# Nanobody design against the Spt6 SH2 domain

The target is the SH2 domain of transcription elongation factor Spt6 from *Emericella nidulans*.

Target sequence: PLFRPFNSTQAVEFLGSQSRGDVVIRPSSKGPDHLAVTWKVADGIFQHIDVLELDKENEFSVGRTLKVGGRFTYSDLDDLIFNHVKAMAKKVDEMMLHEKY

Starting nanobody, numbered sequentially along the chain: QVQLVESGGGLVQTGDSLRLSCAASGRTFSINSMGWFRQAPGKERELVAAIGVRYGRTYYADFAKGRFTISRDNAKNMLYLRMSSLKPEDTAVYYCAANTRPRGGLKEESYTYWGQGTQVTVSS

Modelled complex:
């Protein structure tokens, strides 16, 4: 995964033409020890996830420990995307299907 | 061994835009990060912007935020600096730099290879 040089507004604009469930990994306004993931939840609906990075090797690397909120910890970006973002997407899909029926 | 060649400098007026290019050749597979530095007459060389090769993460000096954009074309080993809203204070020699050491850094001493520089002059 590569960082996009987007702020939150640019990430939303980019994702507007992309598929539901797509993400953008980007700089965080909270500083160099944070990254952000913008997720397209549904058409016109986006969520911004702030990620605290611990144990970065250098300014250009990704932290070896990634924290979301007070409870969730991940070992790398792939772990975060697969086990946090896609897990939430699955729950949203289930809720939407349930609501329809 | 890495060679860096800058281009795109010139004389422009306040408010203009300019794009600098840097072609990297040689052992470019060893490049871990690249950056643009500038040096005005009588001043220390200072970081303008930097970018990591693996993840594409970028960093900007305060004076560059919102006005300058660093980018890299990995396939062509090209580094770019798009400068907009140029001011006379931006007048300087602009240098392309590459870090081939395993550790990163944003300071001048972190960069192992340097271009010869390209002059940017912004007239009032």
């Amino acid at each position: 995964p590569l960082f996009r040089p987007f702020n939150s507004t640019q990430a939303v604009e980019f994702l507007g033409s992309q598929s539901r469930g797509d993400v953008v990994i980007r700089p965080s306004s909270k500083g160099p020890d944070h990254l952000a993931v913008t997720w397209k939840v549904a058409d016109g609906i986006f969520q911004h996830i702030d990620v605290l990075e611990l144990d970065k090797e250098n300014e250009f690397s990704v932290g070896r420990t990634l924290k979301v909120g007070g409870r969730f910890t991940y070992s790398d970006l792939d772990d975060l995307i697969f086990n946090h973002v896609k897990a939430m997407a699955k729950k949203v899909d289930e809720m939407m299907l349930h609501e329809k029926y | 061994q890495v060679q860096l060649v800058e281009s795109g400098g010139g004389l422009v007026q306040t408010g203009d835009s300019l794009r600098l290019s840097c072609a990297a050749s040689g052992r470019t597979f060893s490049i871990n990060s690249m950056g643009w530095f500038r040096q005005a007459p009588g001043k220390e060389r200072e970081l303008v912007a930097a970018i990591g090769v693996r993840y594409g993460r970028t960093y900007y000096a305060d004076f560059a935020k919102g006005r300058f954009t660093i980018s890299r074309d990995n396939a062509k080993n090209m580094l770019y600096l798009r400068m907009s809203s140029l001011k006379p204070e931006d007048t300087a020699v602009y240098y392309c730099a590459a870090n081939t050491r395993p550790r990163g850094g944003l300071k001048e001493e972190s960069y192992t290879y340097w271009g010869q520089g390209t002059q940017v002059t912004v007239s009032s």

All structures here are computed, and the effect of each change is inferred from a model's assessment of the interface, not from measurement.

## The CDR loops around the target's Phe60

The first variant combines Arg54→Lys and Tyr59→Ile in CDR2 and is expected to enhance affinity. Binder residue 54 only grazes the target's Leu2, before and after. Ile59 gives up the tyrosine's hydrogen bond to the backbone of target Glu59 but still packs against Glu59 and Phe60, so that bond appears dispensable. The contacts do not explain the gain, and both changes pass into the new incumbent.

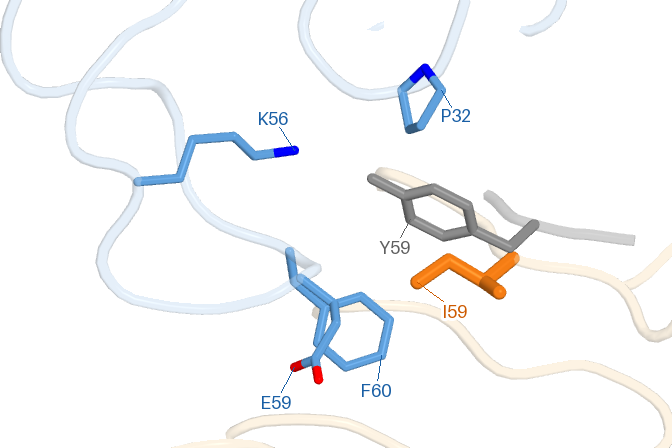
Tyr59→Ile, with the old side chain in gray, the new one in orange and target Pro32, Lys56, Glu59 and Phe60 in blue. These views use one predicted model apiece and draw its polar contacts as dashes; the discussion ignores those that don't recur across predictions.

Ser33→Arg in CDR1 with Arg103→Lys in CDR3 is predicted to be damaging. Arg33 rests on target Phe60 as serine did, while Lys103 loses the arginine's faint contact with target Glu57 and Asn58. The backbone hydrogen bond from binder Gly105 to target Glu59 also disappears, hinting at a disturbed CDR3. The incumbent stays.

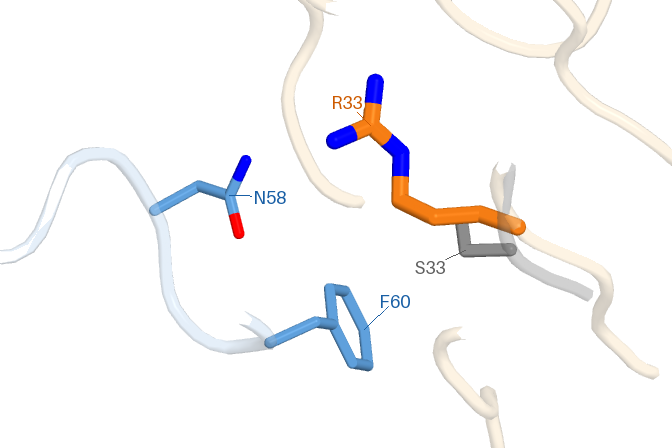
Ser33→Arg beside target Asn58 and Phe60.

A large loss of affinity is expected from Gly52→Leu with Gly56→Leu. In the incumbent these CDR2 glycines brush target Phe60 and Leu2, respectively, and the variant cannot be placed reliably on the target. Glycine fits tight spaces and allows unusual backbone angles, so either leucine might crowd the interface or distort the loop.

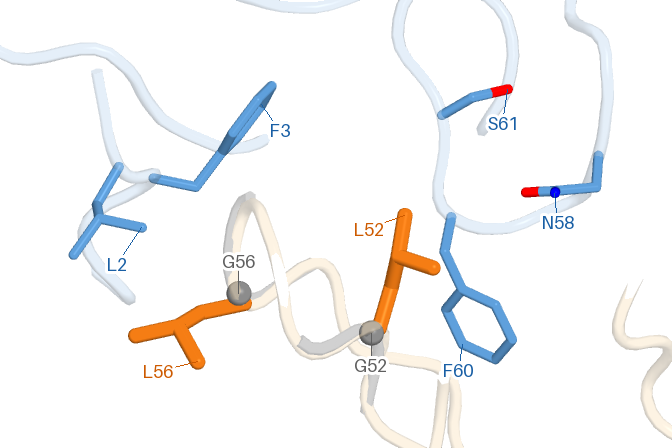
Gly52→Leu and Gly56→Leu overlaid on the incumbent's pose, with target Leu2, Phe3, Asn58, Phe60 and Ser61.

## The Phe3 patch and the neighbouring loop

Pairing Ser33→Asp with Tyr55→Leu is predicted to be severely damaging. Binder Tyr55 forms a backbone-to-backbone hydrogen bond with target Phe3 and lies against Phe3, Ser61, Val62 and Leu77. Leucine keeps the bond but loses the packing, suggesting that this largely hydrophobic patch needs a broader side chain. Asp33 still touches target Phe60, though a charge against that ring may add to the cost.

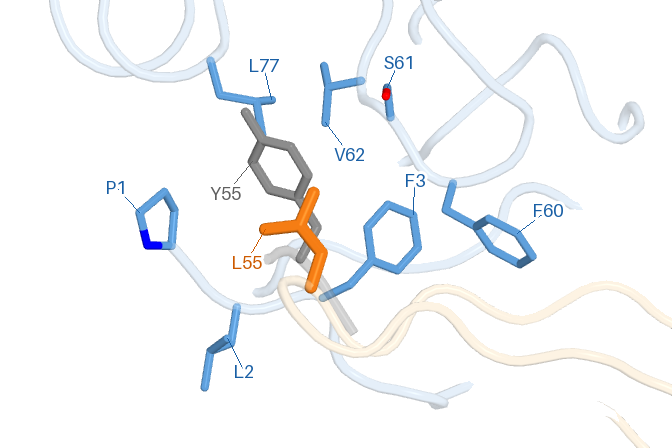
Tyr55→Leu among target Pro1, Leu2, Phe3, Phe60, Ser61, Val62 and Leu77.

Gly52→Thr with Gly104→Tyr is expected to reduce affinity sharply. The model finds no dependable binding arrangement. In the incumbent, Gly52 sits at the edge of target Phe60, and Gly104 in CDR3 skims target Asn58 and Glu59. Such light contact need not mean spare room, and either new side chain could be at fault.

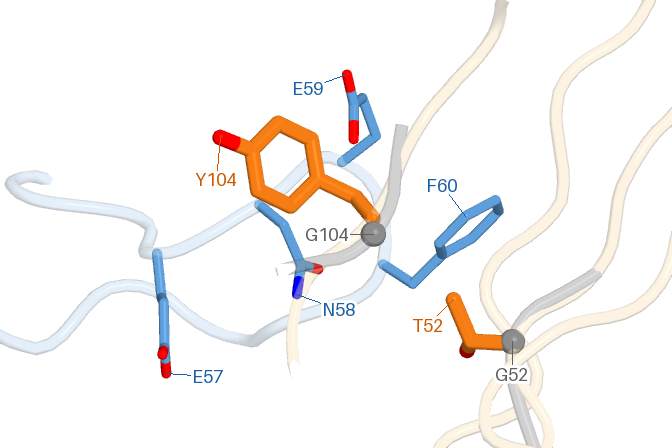
Gly104→Tyr and Gly52→Thr superimposed on the incumbent's pose, near target Glu57, Asn58, Glu59 and Phe60.

For Tyr55→Arg with Ile59→Phe, the prediction is heavy damage. The complex is too uncertain for its contacts to be read. Arginine would bring a flexible, charged chain to target Phe3, Val62 and Leu77, plausibly a poor substitute for a ring. Phe59 resembles the starting tyrosine, which makes it the less likely cause.

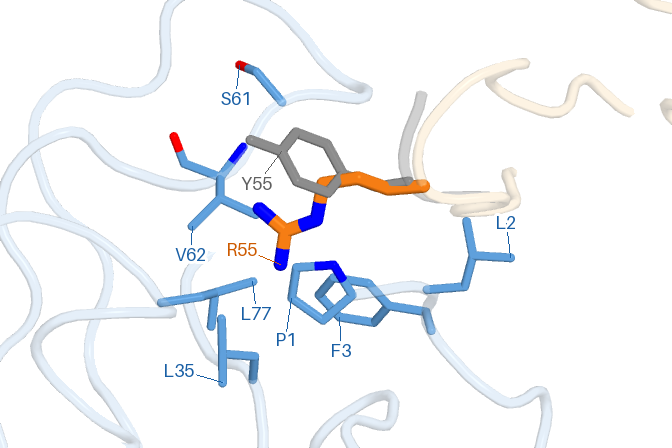
Tyr55→Arg laid onto the incumbent's pose, with target Pro1, Leu2, Phe3, Leu35, Ser61, Val62 and Leu77.

In CDR3, Gly104→Phe with Gly105→Asp is expected to reduce affinity. Phe104 adds packing against target Asn58 and Phe60, but Asp105 makes no lasting contact, and the glycine's backbone bond to target Glu59 is gone. The acidic loop may repel aspartate, or CDR3 may need its glycines to bend into place. The added packing does not rescue the pair.

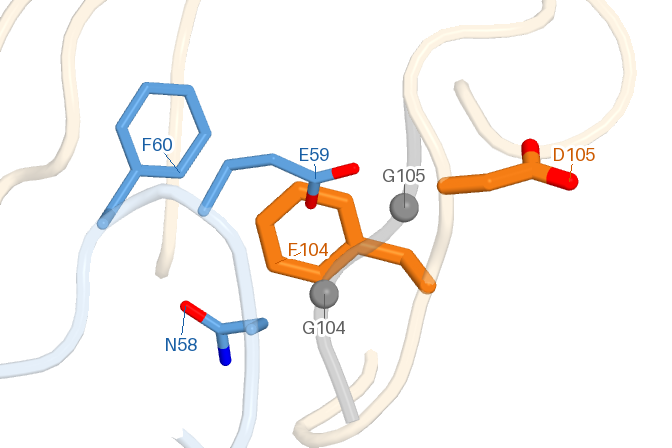
Gly104→Phe and Gly105→Asp beside target Asn58, Glu59 and Phe60.

The variant carrying Lys54→Ser and Tyr55→Asp is predicted to be highly damaging. Its position on the target is unresolved. Lys54 has only marginal contact with target Leu2, so suspicion falls mainly on Asp55, which is too short to cover the Phe3 patch and costly to bury there.

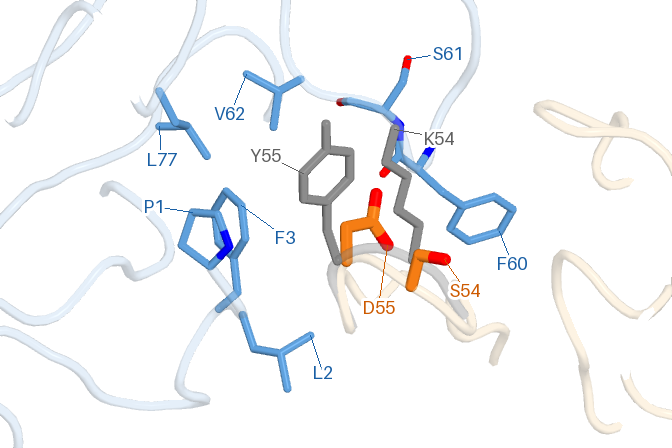
Tyr55→Asp and Lys54→Ser overlaid on the incumbent's pose, with target Pro1, Leu2, Phe3, Phe60, Ser61, Val62 and Leu77.

Combining Ser33→Met with Tyr55→Leu is expected to lower affinity greatly. This time no trustworthy complex emerges. Methionine would add bulk where serine meets target Phe60. Leu55 has now fared badly with two different partners at position 33, which points to the missing ring without clearing either partner.

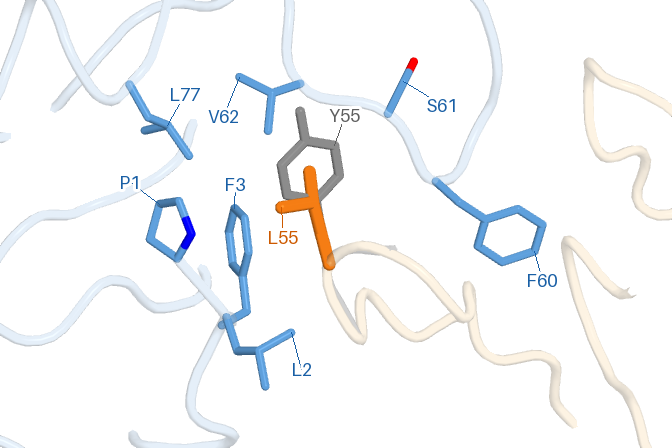
Tyr55→Leu placed on the incumbent's pose, among target Pro1, Leu2, Phe3, Phe60, Ser61, Val62 and Leu77.

## The surface between Phe3, Glu53 and Phe60

Severe damage is predicted for Arg57→Tyr with Leu106→Phe. The model cannot settle on a pose. In the incumbent, Arg57 packs against target Phe3 and Phe60, forms a salt bridge with Glu53 and hydrogen-bonds to the Ser61 backbone, despite the like charge of target Lys56 nearby. Tyrosine could offer packing but not the salt bridge. Phe106 may also be too bulky where leucine meets target Glu59 and Phe60.

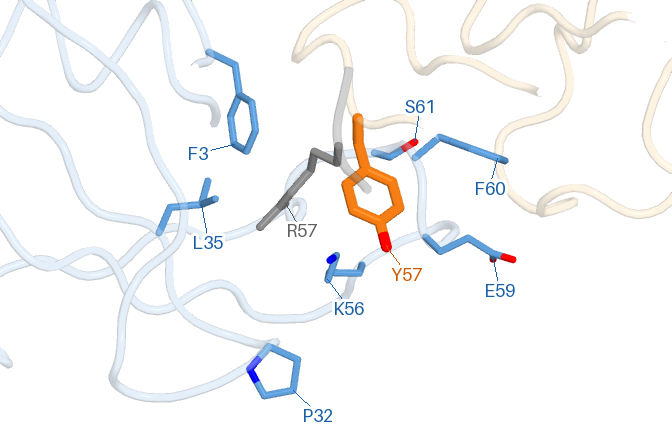
Arg57→Tyr with target Phe3, Pro32, Leu35, Lys56, Glu59, Phe60 and Ser61.

Ser33→Ala with Tyr55→Trp is expected to reduce affinity. Ala33 retains contact with target Phe60. Trp55 keeps the backbone bond to target Phe3 and the packing on Phe3, Val62 and Leu77, while trading Ser61 for Pro1. The loss is smaller than with the other replacements of Tyr55, consistent with a preference for an aromatic ring. The contacts do not reveal which change is costly, and the incumbent stands.

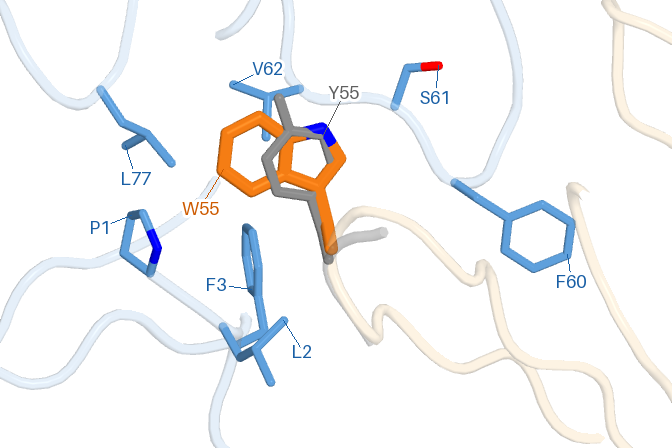
Tyr55→Trp among target Pro1, Leu2, Phe3, Phe60, Ser61, Val62 and Leu77.

Together, Gly52→Thr and Leu106→Ile are predicted to be very damaging. No convincing pose remains. Isoleucine keeps the size and hydrophobicity that leucine presents to target Glu59 and Phe60, though it branches closer to the backbone. Thr52, shared with an earlier heavy loss, is the stronger suspect.

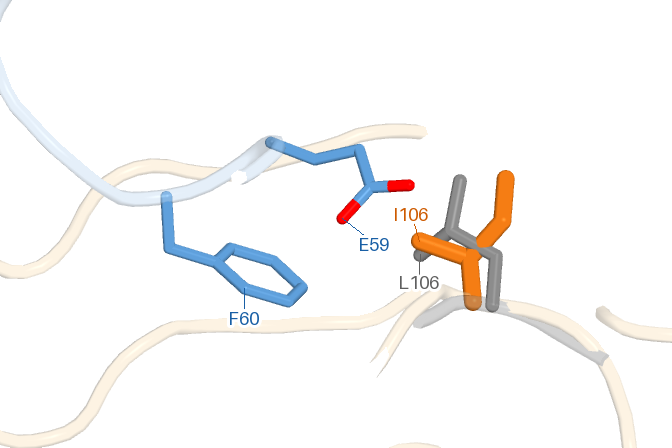
Leu106→Ile superimposed on the incumbent's pose, beside target Glu59 and Phe60.

Affinity is expected to fall steeply with Arg57→His and Ile59→Met. The model leaves the binding mode undetermined. Histidine is shorter than arginine and mostly neutral, so it would struggle to pair with target Glu53 while reaching the Ser61 backbone. Methionine keeps binder position 59 hydrophobic, but its own effect cannot be separated.

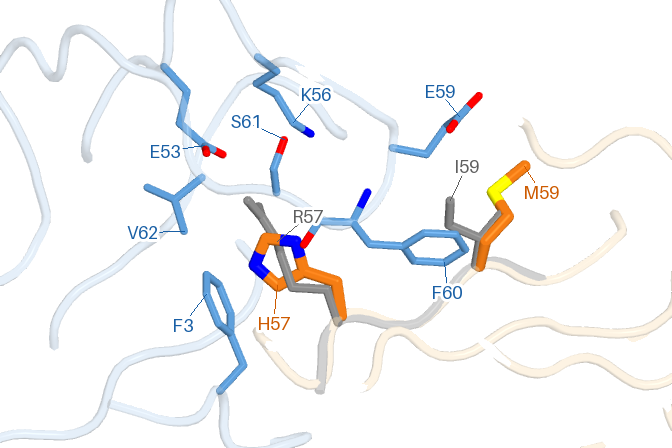
Arg57→His and Ile59→Met laid onto the incumbent's pose, with target Phe3, Glu53, Lys56, Glu59, Phe60, Ser61 and Val62.

## The Glu57–Phe60 loop and the adjoining CDR2 contacts

Gly52→Ile alongside Lys54→Trp is predicted to be strongly damaging. Again the nanobody has no well-defined placement. Tryptophan adds bulk at a position that only grazes target Leu2. Isoleucine, like leucine and threonine before it, may simply not fit where Gly52 approaches target Phe60.

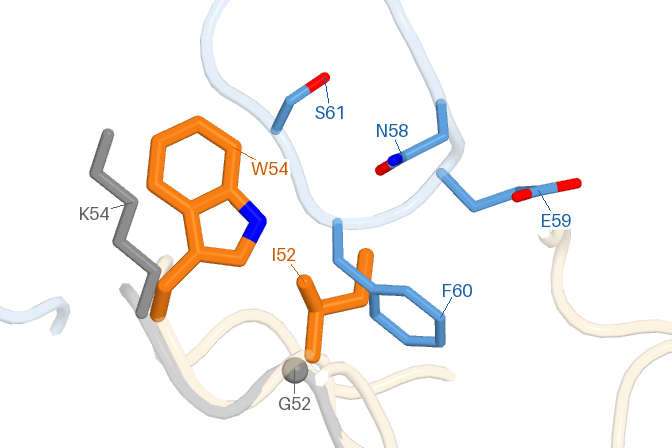
Lys54→Trp and Gly52→Ile overlaid on the incumbent's pose, with target Asn58, Glu59, Phe60 and Ser61.

Ile59→Pro with Leu106→Val is predicted to be advantageous. Both smaller residues keep the packing on target Glu59 and Phe60, and the backbone hydrogen bond to Glu59 passes from binder Gly105 to Val106. Binder Arg103 now packs against target Glu57 and forms a salt bridge with it, while Gly104 gains a backbone bond to target Asn58. Less bulk may let CDR3 settle more closely along the loop, although neither change can be credited alone. This variant becomes the incumbent.

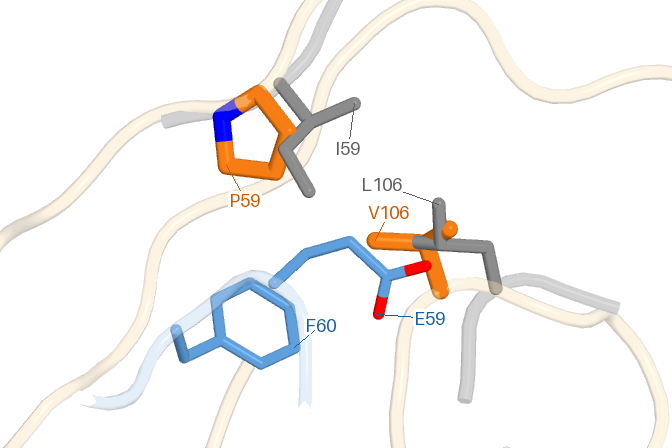
Leu106→Val and Ile59→Pro beside target Glu59 and Phe60.

Against this incumbent, Tyr55→Asp with Pro59→Trp is expected to reduce affinity drastically. The modelled complex is unreliable. Aspartate again removes the ring from the target's Phe3 patch, and tryptophan might crowd target Glu59 and Phe60 where proline fits compactly.

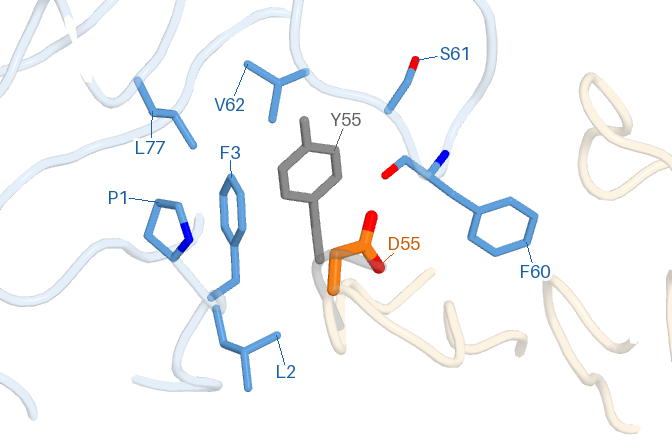
Tyr55→Asp placed on the incumbent's pose, among target Pro1, Leu2, Phe3, Phe60, Ser61, Val62 and Leu77.

The prediction for Gly52→Thr with Pro59→Tyr is serious damage. No clear binding geometry is found. Tyr59 packed on target Glu59 and Phe60 in the starting design, although it may suit the present CDR3 contacts less well. Thr52 is the likelier cause, since every variant replacing that glycine has lost its pose.

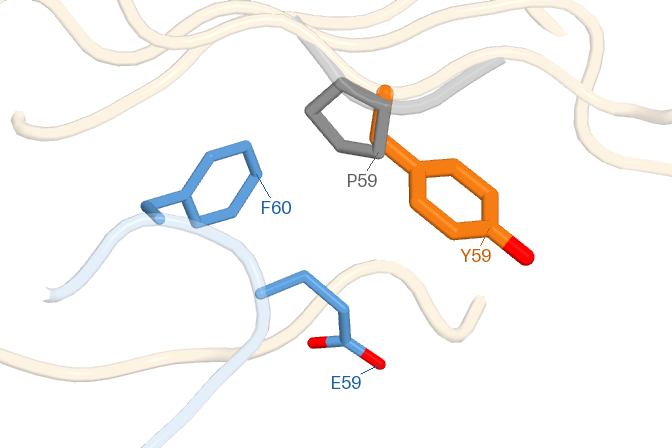
Pro59→Tyr superimposed on the incumbent's pose, beside target Glu59 and Phe60.

Tyr55→Ile with Arg57→Lys is expected to reduce affinity substantially. The model offers no credible arrangement. Isoleucine lacks the flat face that tyrosine lays on the Phe3 patch. Lysine keeps the positive charge but lacks arginine's planar guanidinium group, which probably helps it engage target Glu53 and the Ser61 backbone together. Either loss could account for the result.

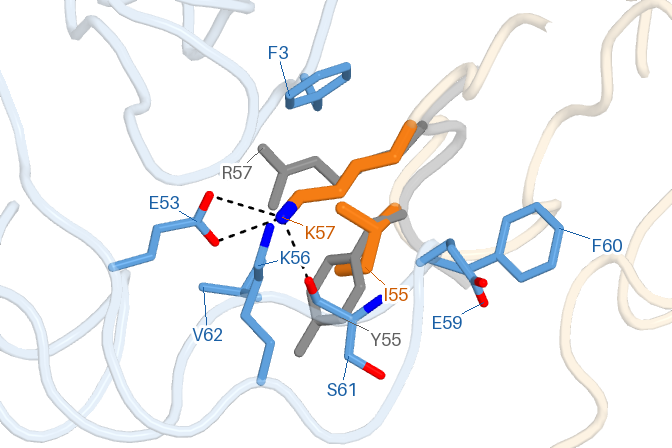
Arg57→Lys and Tyr55→Ile with target Phe3, Glu53, Lys56, Glu59, Phe60, Ser61 and Val62.

## What the target asks of a binder

The best design carries Arg54→Lys, Tyr59→Pro (by way of isoleucine) and Leu106→Val. Its interface is modelled with confidence, and it is expected to bind more tightly than the starting nanobody.

Final sequence: QVQLVESGGGLVQTGDSLRLSCAASGRTFSINSMGWFRQAPGKERELVAAIGVKYGRTPYADFAKGRFTISRDNAKNMLYLRMSSLKPEDTAVYYCAANTRPRGGVKEESYTYWGQGTQVTVSS

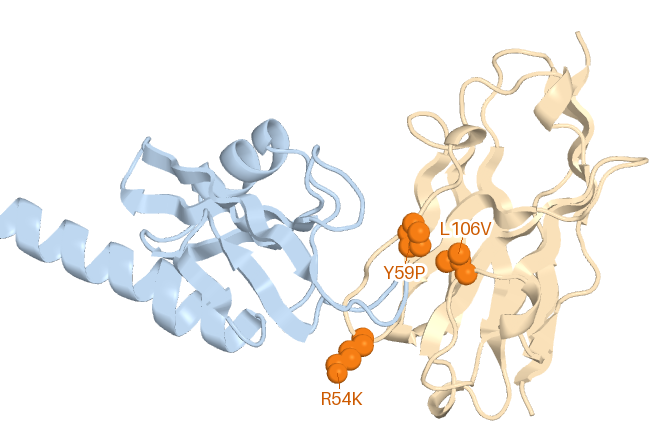
The whole final complex, with the target in pale blue, the binder in pale orange and side chains that differ from the start as orange spheres.

The predictions favor a binder that surrounds target Phe60 with compact side chains, here Ser33, Ala50, Pro59 and Val106, alongside Arg57. In CDR2 they favor Tyr55, whose ring covers target Phe3, Ser61, Val62 and Leu77 while its backbone bonds to Phe3. They also favor arginine at 57, which combines packing with a salt bridge to target Glu53 and a bond to the Ser61 backbone.

In CDR3, the favored arrangement follows the target loop through backbone hydrogen bonds, from Arg103 and Gly104 to Asn58 and from Val106 to Glu59. Binder Arg103 pairs with target Glu57, even with target Arg64 close by.

Because every variant carries two changes, the cautions for individual positions are inferences. The predictions argue most consistently against replacing binder Gly52 or Arg57 and against aliphatic or charged residues at 55, where even tryptophan brings no gain in the pairing tried. With less evidence, they favor keeping Ser33 and the glycines at 56, 104 and 105, and avoiding added bulk around the target's Phe60.